Engineer: The target is a DUF2533 family protein from Paenibacillus thalictri, and the stretch modelled may be only one domain of it. Both starting sequences follow.
Target: MDVRQAITDHTKKMNQHLEQFVELDALREQAIEKAIASCKAGQPFTVDEINRYTQLINEHAKQGISPLRKFVSAQMVEEFASR
Starting binder, a nanobody: QVQLVESGGGLVQAGDSLRLSCAASGRTYIIPAMAWFRQAPGKEREFVAAINLDDGSTYYADSVRGRFTISKDNAKNTVNLRMNSLKSEDTAIYYCAATLVDDESRYYSEDLYQYWGQGTQVTVSS

Here is the predicted structure of the unmutated complex.
Amino acid sequence: MDVRQAITDHTKKMNQHLEQFVELDALREQAIEKAIASCKAGQPFTVDEINRYTQLINEHAKQGISPLRKFVSAQMVEEFASR
Amino acid sequence: QVQLVESGGGLVQAGDSLRLSCAASGRTYIIPAMAWFRQAPGKEREFVAAINLDDGSTYYADSVRGRFTISKDNAKNTVNLRMNSLKSEDTAIYYCAATLVDDESRYYSEDLYQYWGQGTQVTVSS
């Protein structure tokens, strides 16, 4: 493998890593929206699904360059739902 | 956004072979690994087999090792499970799953997988 091909392959892997983060983050955002909607409706909600994605995002960041996310508490969901 | 569709389930007799297929569509280029899980009536869903889509490495539960073979077809974006020497205890709904996270130490864990198919029933009669 020549140097040009090695650089191209590295760039492809970095792009894939970031796209995997984007998809995980979108799933986390959907889980947050669901929890907020349930909270606003007076229905039971949990942050477990949100934080499963948070943990996956943070583990993903150990394998490449991508953002971290903070864990979400039930209190944070309640605060967002009251707005 | 990835969709998974299983096929190939059915009713067979003990000792028979069966081949399951999982067709992946959507943004499949971001999926480093796929797996099969199964759930028997009254039991928790359990790991069966996984495959790393980049290097082709395969992983199996002890209960199926030597009898089941997971493989991929890159041209069709499918993952297959060849099940030989079927036993009544193999009766279950078989689910295809895909993960965005390439961590082979966790391939056996349901929590690694973000996308799941609807499942296909496999029934093995004695």
What does the binding site look like?

Analyst: It is a helical surface. The target offers three oily leucines, Leu24, Leu27 and Leu56, with Tyr53 beside them. Around these sit acids, Glu19, Glu23 and Glu59, plus Arg52 and several polar residues such as Gln16, Gln20 and Gln63. In the starting binder, Arg27 in CDR1 forms salt bridges with the target's Glu19 and Glu23, while Leu100 and Val101 in CDR3 cover the leucines. Everything here, structures and binding outcomes alike, is computed from models of the complex, not measured. Residues are counted straight along each chain, so the nanobody numbers follow no antibody scheme.

Engineer: The first candidate alters CDR1. Say whether p.Pro32Ala raises binding.

Analyst: It does, by prediction, and it becomes the best design so far. Neither the old proline nor the new alanine does more than graze the target's Gln20. The differences lie elsewhere: the binder's Ile30 now packs against Glu19, Leu100 against Gln20 and Gln114 against Leu56, while Tyr29 loses its hydrogen bond to Glu19. Proline is rigid, so removing it may let the loop settle differently, but that is an inference.

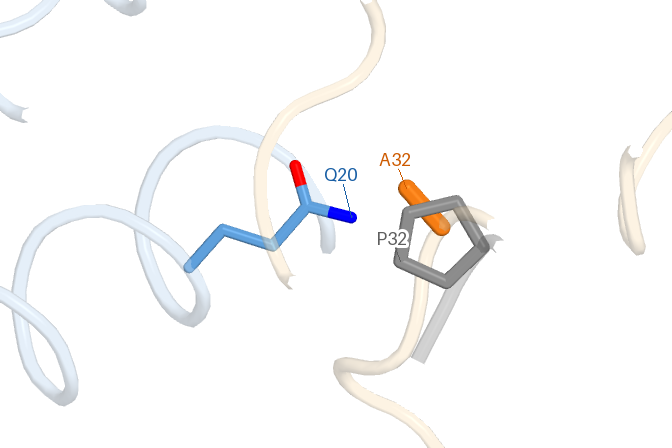
Close-up of p.Pro32Ala near the target's Gln20, with the old side chain in gray, the new one in orange and the target in blue. The close-ups each come from a single predicted structure, whose polar contacts are dashed; some don't hold up in repeat predictions, and the text doesn't count them.

Engineer: Next, two neighbours in CDR3 change together. Could you give me your best estimate of whether p.Leu100His/p.Val101Pro strengthens, weakens or preserves binding to the target?

Analyst: Weakens, and by a large margin in this estimate, so the candidate is dropped. Before the change, the binder's Leu100 packs on Gln20, Glu23 and Leu24, and Val101 on Leu56. Afterwards the model finds no placement it can trust, so there are no new contacts to read. Losing two oily side chains over a leucine-rich patch probably hurts, though this pair cannot say which loss matters more.

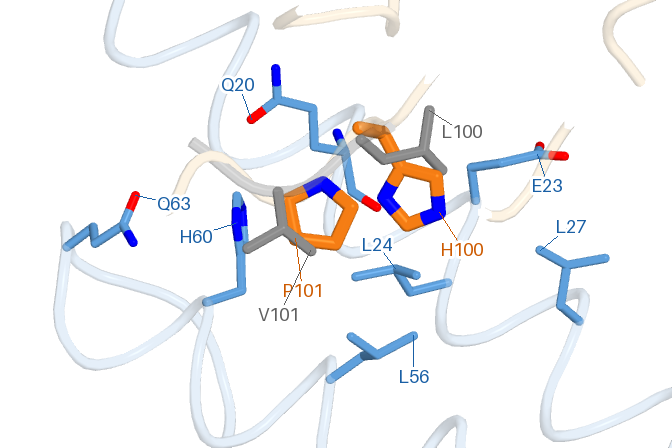
Close-up of p.Leu100His/p.Val101Pro laid onto the earlier design's pose, with the target's Gln20, Glu23, Leu24, Leu27, Leu56, His60 and Gln63.

Engineer: One position along, still in CDR3: does p.Asp102Gly reduce binding to the target?

Analyst: No, predicted binding holds about level, and the best design so far stays as it was. Asp102 meets the target's Gln63 through a backbone hydrogen bond, and its side chain makes no recorded contact. With glycine, that bond goes and only a slight touch on Gln63 remains. The binder's Gln114 also lets go of Leu56. These losses look minor, perhaps because the aspartate side chain was contributing little.

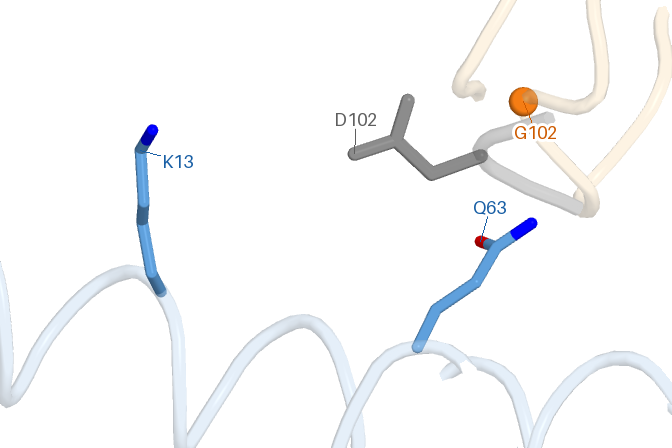
Close-up of p.Asp102Gly, with the target's Lys13 and Gln63.

Engineer: Asp103 comes next. Is binding to the target preserved in the p.Asp103Asn variant?

Analyst: Preserved and improved, according to the prediction, so this change is carried forward. Asp103 sits close to the target's Glu59, and both are negative. Asparagine is similar in size but neutral, and it hydrogen-bonds to Glu59. Relief from that repulsion is the likely reason. Nearby, the binder's Arg106 now packs on Glu59 and Val101 on Leu24. Tyr29 regains its hydrogen bond to Glu19, while Ile30 and Gln114 each lose a packing contact.

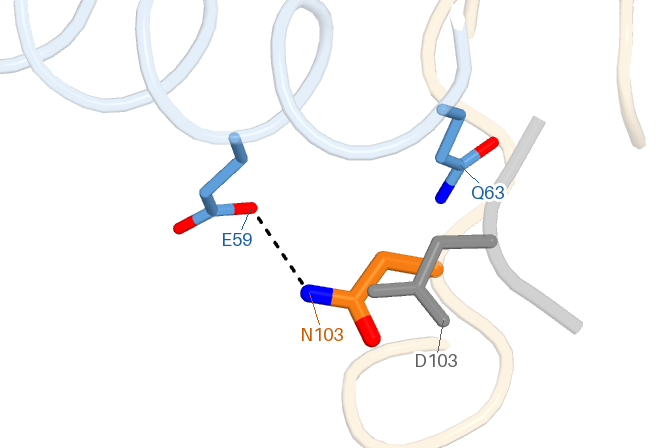
Close-up of p.Asp103Asn, with the target's Glu59 and Gln63.

Engineer: Glycine at 102 returns here with a partner. Say whether p.Asp102Gly/p.Gln114Leu raises binding.

Analyst: It does, in the model's ranking, and the pair joins the best design so far. Gly102 now makes a backbone hydrogen bond to the target's Gln63. Leu114 keeps Gln114's packing on Leu24 and Leu27 and adds Tyr53, and the binder's Tyr113 gains a backbone hydrogen bond to Arg52. Against that, Asp54 loses a salt bridge with Lys13, and Asn103 its hydrogen bond to Glu59. An oily side chain suits this oily patch, but the two changes came together, so neither can claim the gain.

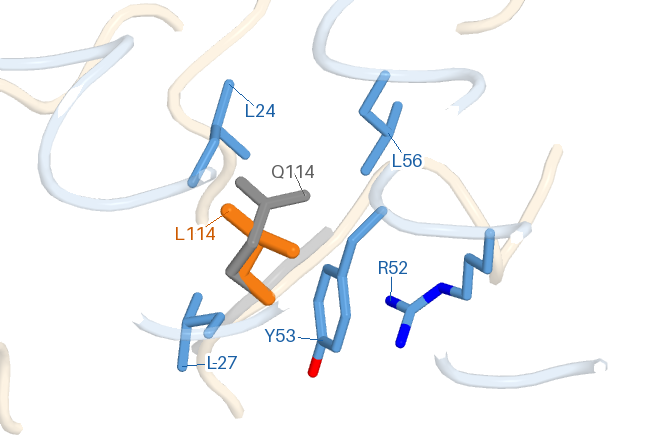
Close-up of p.Gln114Leu, with the target's Leu24, Leu27, Arg52, Tyr53 and Leu56.

Engineer: Back to CDR1. Could you give me your best estimate of whether p.Tyr29Thr strengthens, weakens or preserves binding to the target?

Analyst: Preserves it, by this estimate, and the candidate is not carried forward. Tyr29 hydrogen-bonds to the target's Glu19 and packs on it, and its backbone bonds to Gln16. Threonine, much smaller, keeps only the backbone bond, and the binder's Arg27 loses its salt bridge with Glu19 as well. The contacts suggest a cost that the prediction doesn't show, so the tyrosine side chain may matter less than it appears.

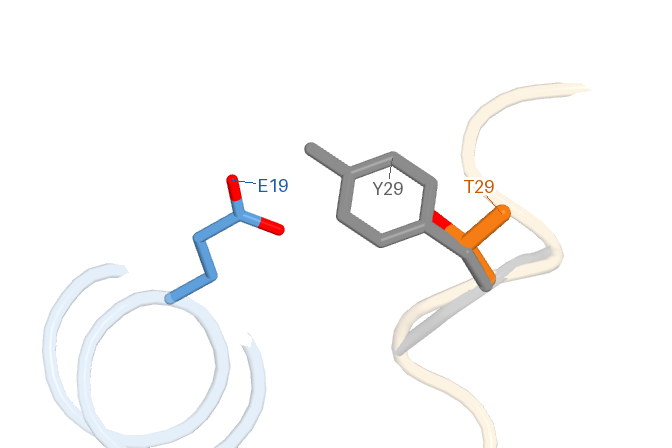
Close-up of p.Tyr29Thr, with the target's Glu19.

Engineer: Tyr113 lies near the end of CDR3. Does p.Tyr113Arg reduce binding to the target?

Analyst: Yes, it is predicted to reduce it severely, and tyrosine stays. The one listed contact of Tyr113 is a backbone hydrogen bond to the target's Arg52. With arginine, no reliable pose emerges. A backbone contact alone doesn't explain why the side chain matters so much; placing a second positive charge near Arg52 could be part of it.

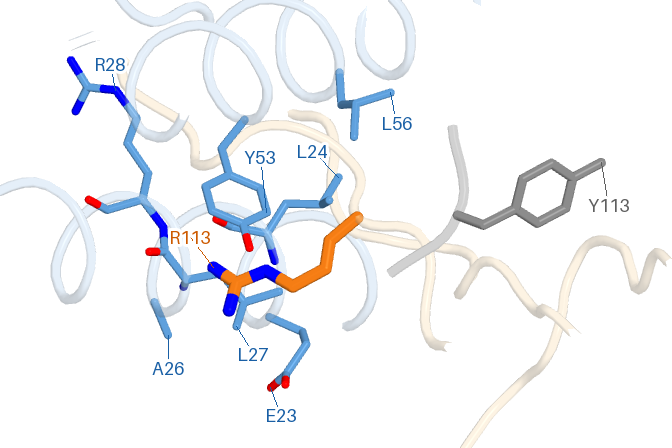
Close-up of p.Tyr113Arg laid onto the earlier design's pose, with the target's Glu23, Leu24, Ala26, Leu27, Arg28, Tyr53 and Leu56.

Engineer: Leu100 again, this time alone. Is binding to the target preserved in the p.Leu100Gln variant?

Analyst: No, it's sharply reduced in the prediction, and the change is left behind. Leu100 packs on the target's Gln20, Glu23 and Leu24. Glutamine is similar in length but polar, and the model can no longer place the binder with confidence. The likely lesson is that this spot needs an oily side chain, which also fits the earlier failure with histidine, although Val101 changed there too.

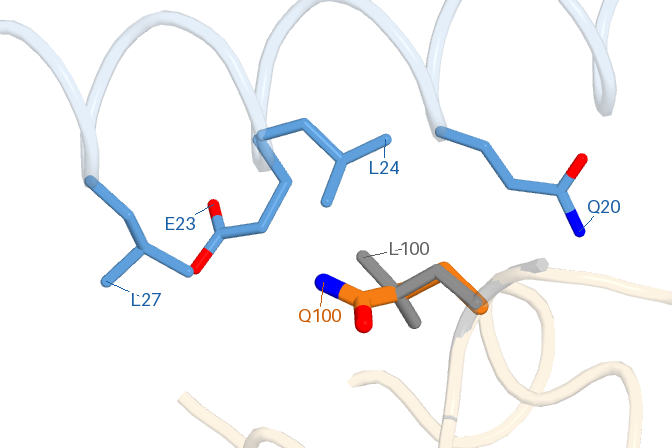
Close-up of p.Leu100Gln laid onto the earlier design's pose, with the target's Gln20, Glu23, Leu24 and Leu27.

Engineer: A gentler swap in CDR1: say whether p.Ile31Leu raises binding.

Analyst: It doesn't; predicted binding is flat, so isoleucine stays. Both side chains only brush the target's Gln16 and Gln20. They are also alike in size and oiliness, so little change is expected at the edge of the contact.

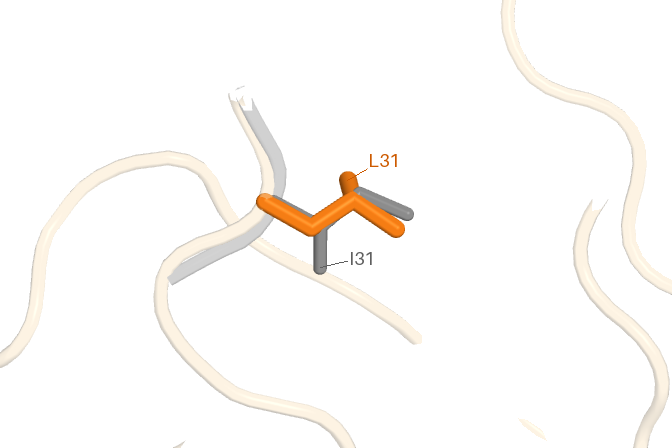
Close-up of p.Ile31Leu, where no target residue is close enough to be drawn.

Engineer: Could you give me your best estimate of whether p.Tyr113Ala, a small side chain at that CDR3 position, strengthens, weakens or preserves binding to the target?

Analyst: Weakens, again by a large predicted margin, and the best design so far keeps Tyr113. The backbone hydrogen bond to the target's Arg52 can't be confirmed, because the model has no dependable pose. Alanine adds no charge, so charge alone can't account for both failures here. What arginine and alanine share is the lack of an aromatic ring, which may help to hold the loop in shape.

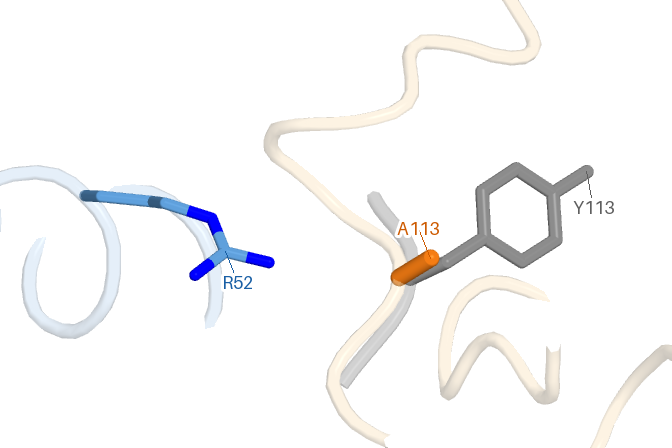
Close-up of p.Tyr113Ala laid onto the earlier design's pose, with the target's Arg52.

Engineer: Now one change in CDR1 and one in CDR3. Does p.Tyr29Gln/p.Leu114Asp reduce binding to the target?

Analyst: Yes, the model expects a large reduction, and neither change is kept. Tyr29 contacts the target's Gln16 and Glu19, and Leu114 packs on Leu24, Leu27 and Tyr53. With both replaced, the predicted placement can't be trusted. A negative aspartate facing an oily patch is the likelier culprit, given that threonine was tolerated at 29, but the pair doesn't separate the two effects.

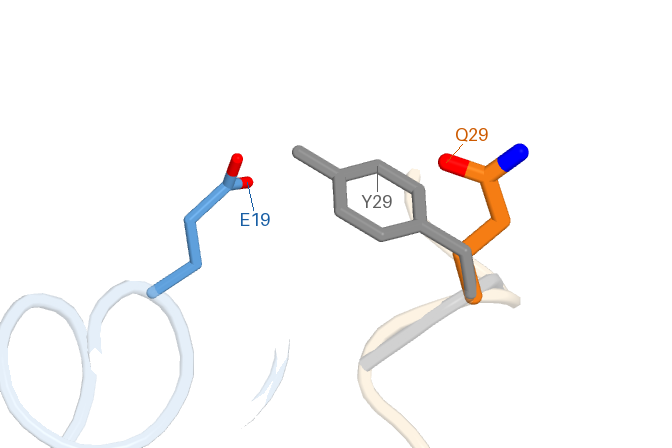
Close-up of p.Tyr29Gln laid onto the earlier design's pose, with the target's Glu19.

Engineer: Leu112 is also in CDR3. Is binding to the target preserved in the p.Leu112Tyr variant?

Analyst: No, predicted binding is reduced, and leucine remains. Leu112 has only light contact with the target's Arg52 and Leu56. Tyrosine packs properly on Leu56, but the binder's Leu114 then loses its packing on Leu27. The larger ring may be crowding its surroundings, so that one contact is gained at another's expense.

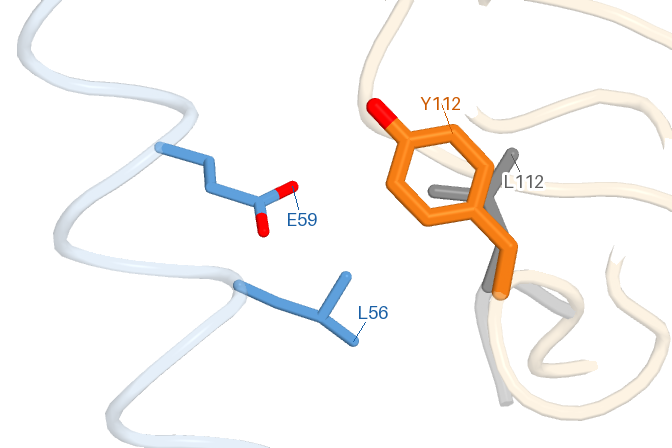
Close-up of p.Leu112Tyr, with the target's Leu56 and Glu59.

Engineer: Position 114 once more, by itself. Say whether p.Leu114Pro raises binding.

Analyst: It doesn't; the prediction is about level, and Leu114 stays. Leucine packs on the target's Leu24, Leu27 and Tyr53, whereas proline retains only Leu27. Proline is still nonpolar, which may be why the loss of the other contacts isn't punished.

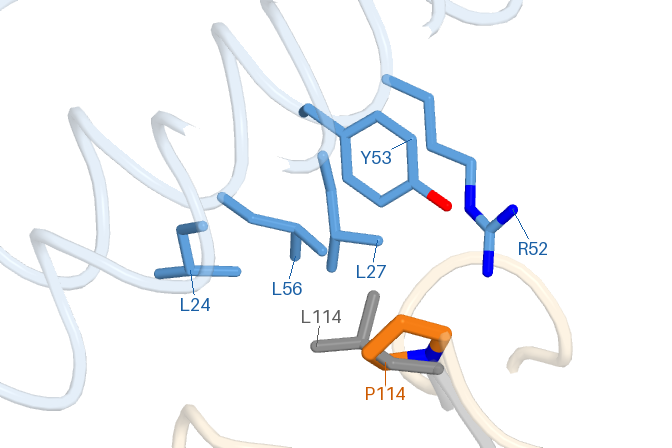
Close-up of p.Leu114Pro, with the target's Leu24, Leu27, Arg52, Tyr53 and Leu56.

Engineer: The site is rich in acids, and Ile30 in CDR1 is close to them. Could you give me your best estimate of whether p.Ile30Arg strengthens, weakens or preserves binding to the target?

Analyst: Weakens, by this estimate, and isoleucine is retained. Ile30 packs on the target's Glu23 and has a backbone hydrogen bond to Gln20. Arg30 keeps that bond and forms salt bridges with Glu19 and Glu23, but the binder's Arg27 loses its own salt bridges with the same two acids. The new arginine seems to replace existing charge pairing rather than add to it.

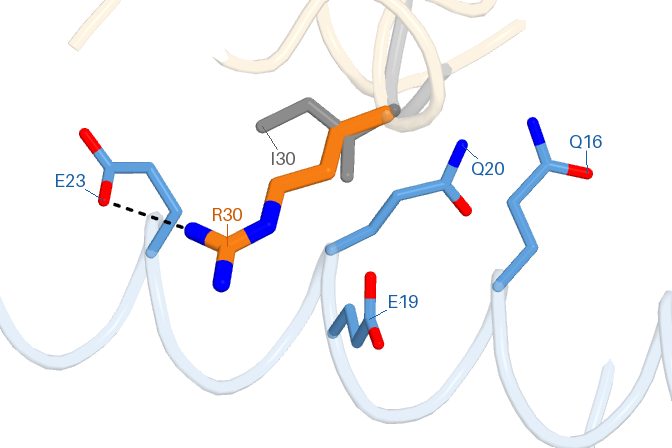
Close-up of p.Ile30Arg, with the target's Gln16, Glu19, Gln20 and Glu23.

Engineer: One candidate falls in CDR2. Does p.Asp54His reduce binding to the target?

Analyst: No, binding holds in the prediction, with no gain to carry forward. Asp54 just reaches the target's Gln16, while histidine packs on Lys13 instead. This looks like the rim of the interface, where swapping one small contact for another probably counts for little.

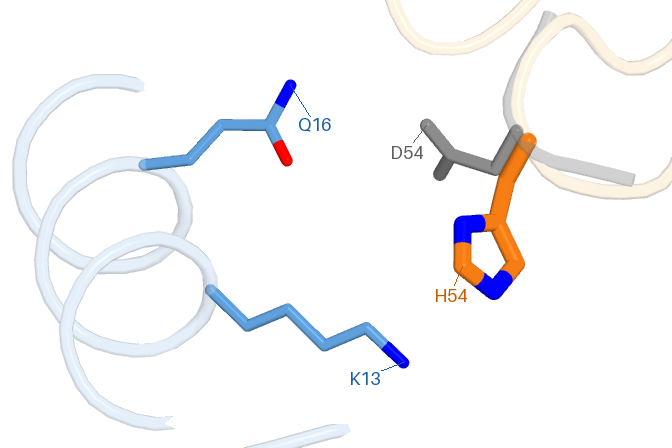
Close-up of p.Asp54His, with the target's Lys13 and Gln16.

Engineer: Is binding to the target preserved in the p.Leu112Glu variant?

Analyst: No, it's predicted to fall steeply, so Leu112 stays. Leucine lightly touches the target's Arg52 and Leu56; glutamate keeps only a faint contact with Leu56. So few contacts can't fully explain so large a drop, but putting a charge where an oily side chain sat is a plausible cause.

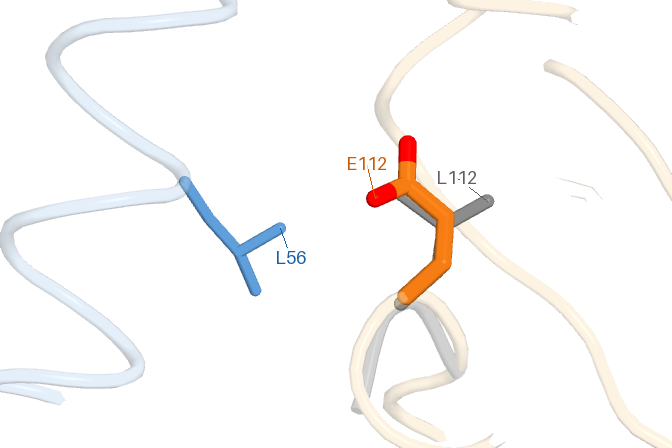
Close-up of p.Leu112Glu, with the target's Leu56.

Engineer: Last, position 102, now glycine. Say whether p.Gly102Lys raises binding.

Analyst: It does, by prediction, and it is carried forward. Gly102 gives up its backbone hydrogen bond to the target's Gln63, and Lys102 only skims that residue. Meanwhile the binder's Val101 gains packing on Leu24 and Glu59, and Asn103 recovers its hydrogen bond to Glu59. Lysine's positive charge may suit this acidic neighbourhood, although no salt bridge from it appears.

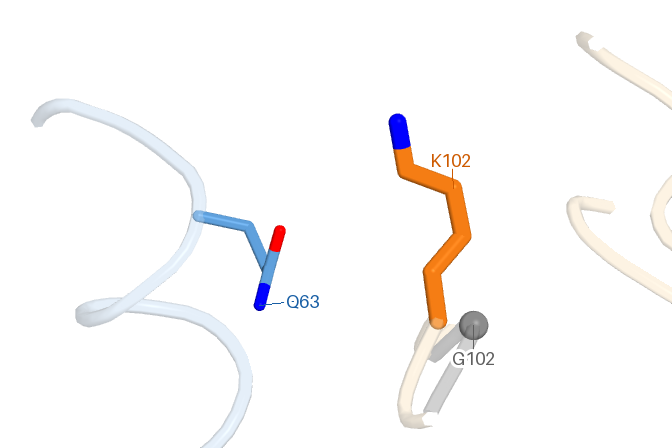
Close-up of p.Gly102Lys, with the target's Gln63.

Engineer: So which design finishes best, and what does this target want from a binder?

Analyst: The best overall is the last one carried forward, with p.Pro32Ala/p.Asp102Lys/p.Asp103Asn/p.Gln114Leu relative to the start. It is predicted to bind far better than the starting design.
Final design: QVQLVESGGGLVQAGDSLRLSCAASGRTYIIAAMAWFRQAPGKEREFVAAINLDDGSTYYADSVRGRFTISKDNAKNTVNLRMNSLKSEDTAIYYCAATLVKNESRYYSEDLYLYWGQGTQVTVSS

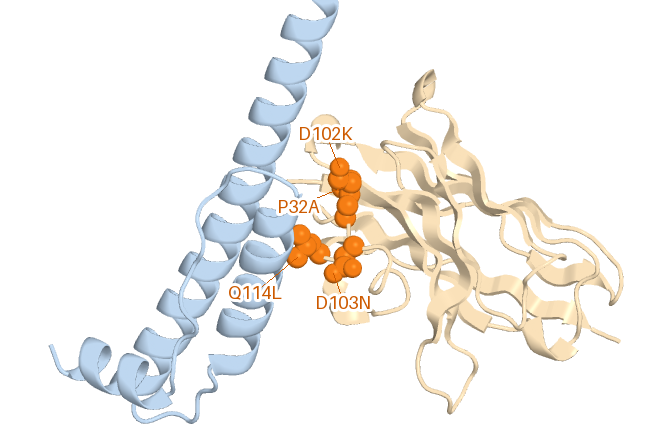
The whole final complex, with the target in pale blue, the binder in pale orange and the side chains that differ from the start as orange spheres.

Analyst: The predictions favor an oily CDR3 core against the target's Leu24, Leu27 and Leu56. Leu100 should stay oily, since glutamine alone is heavily penalized. Leu112 should stay both oily and compact: tyrosine costs something and glutamate far more. Position 114 accepts leucine or proline, and aspartate is best avoided there, though it was tried only alongside a change at 29. Tyr113 should remain, as neither arginine nor alanine replaces it.

Near the target's Glu59, the predictions favor removing negative charge: asparagine beats aspartate at 103, and lysine beats glycine at 102, where aspartate and glycine came out level when compared alone. In CDR1, Arg27 already pairs with the target's Glu19 and Glu23, so a second arginine at 30 is not favored over isoleucine. Alanine is preferred to proline at 32. Positions 29, 31 and 54 each tolerated the single change tried, so they look like less promising places to seek gains.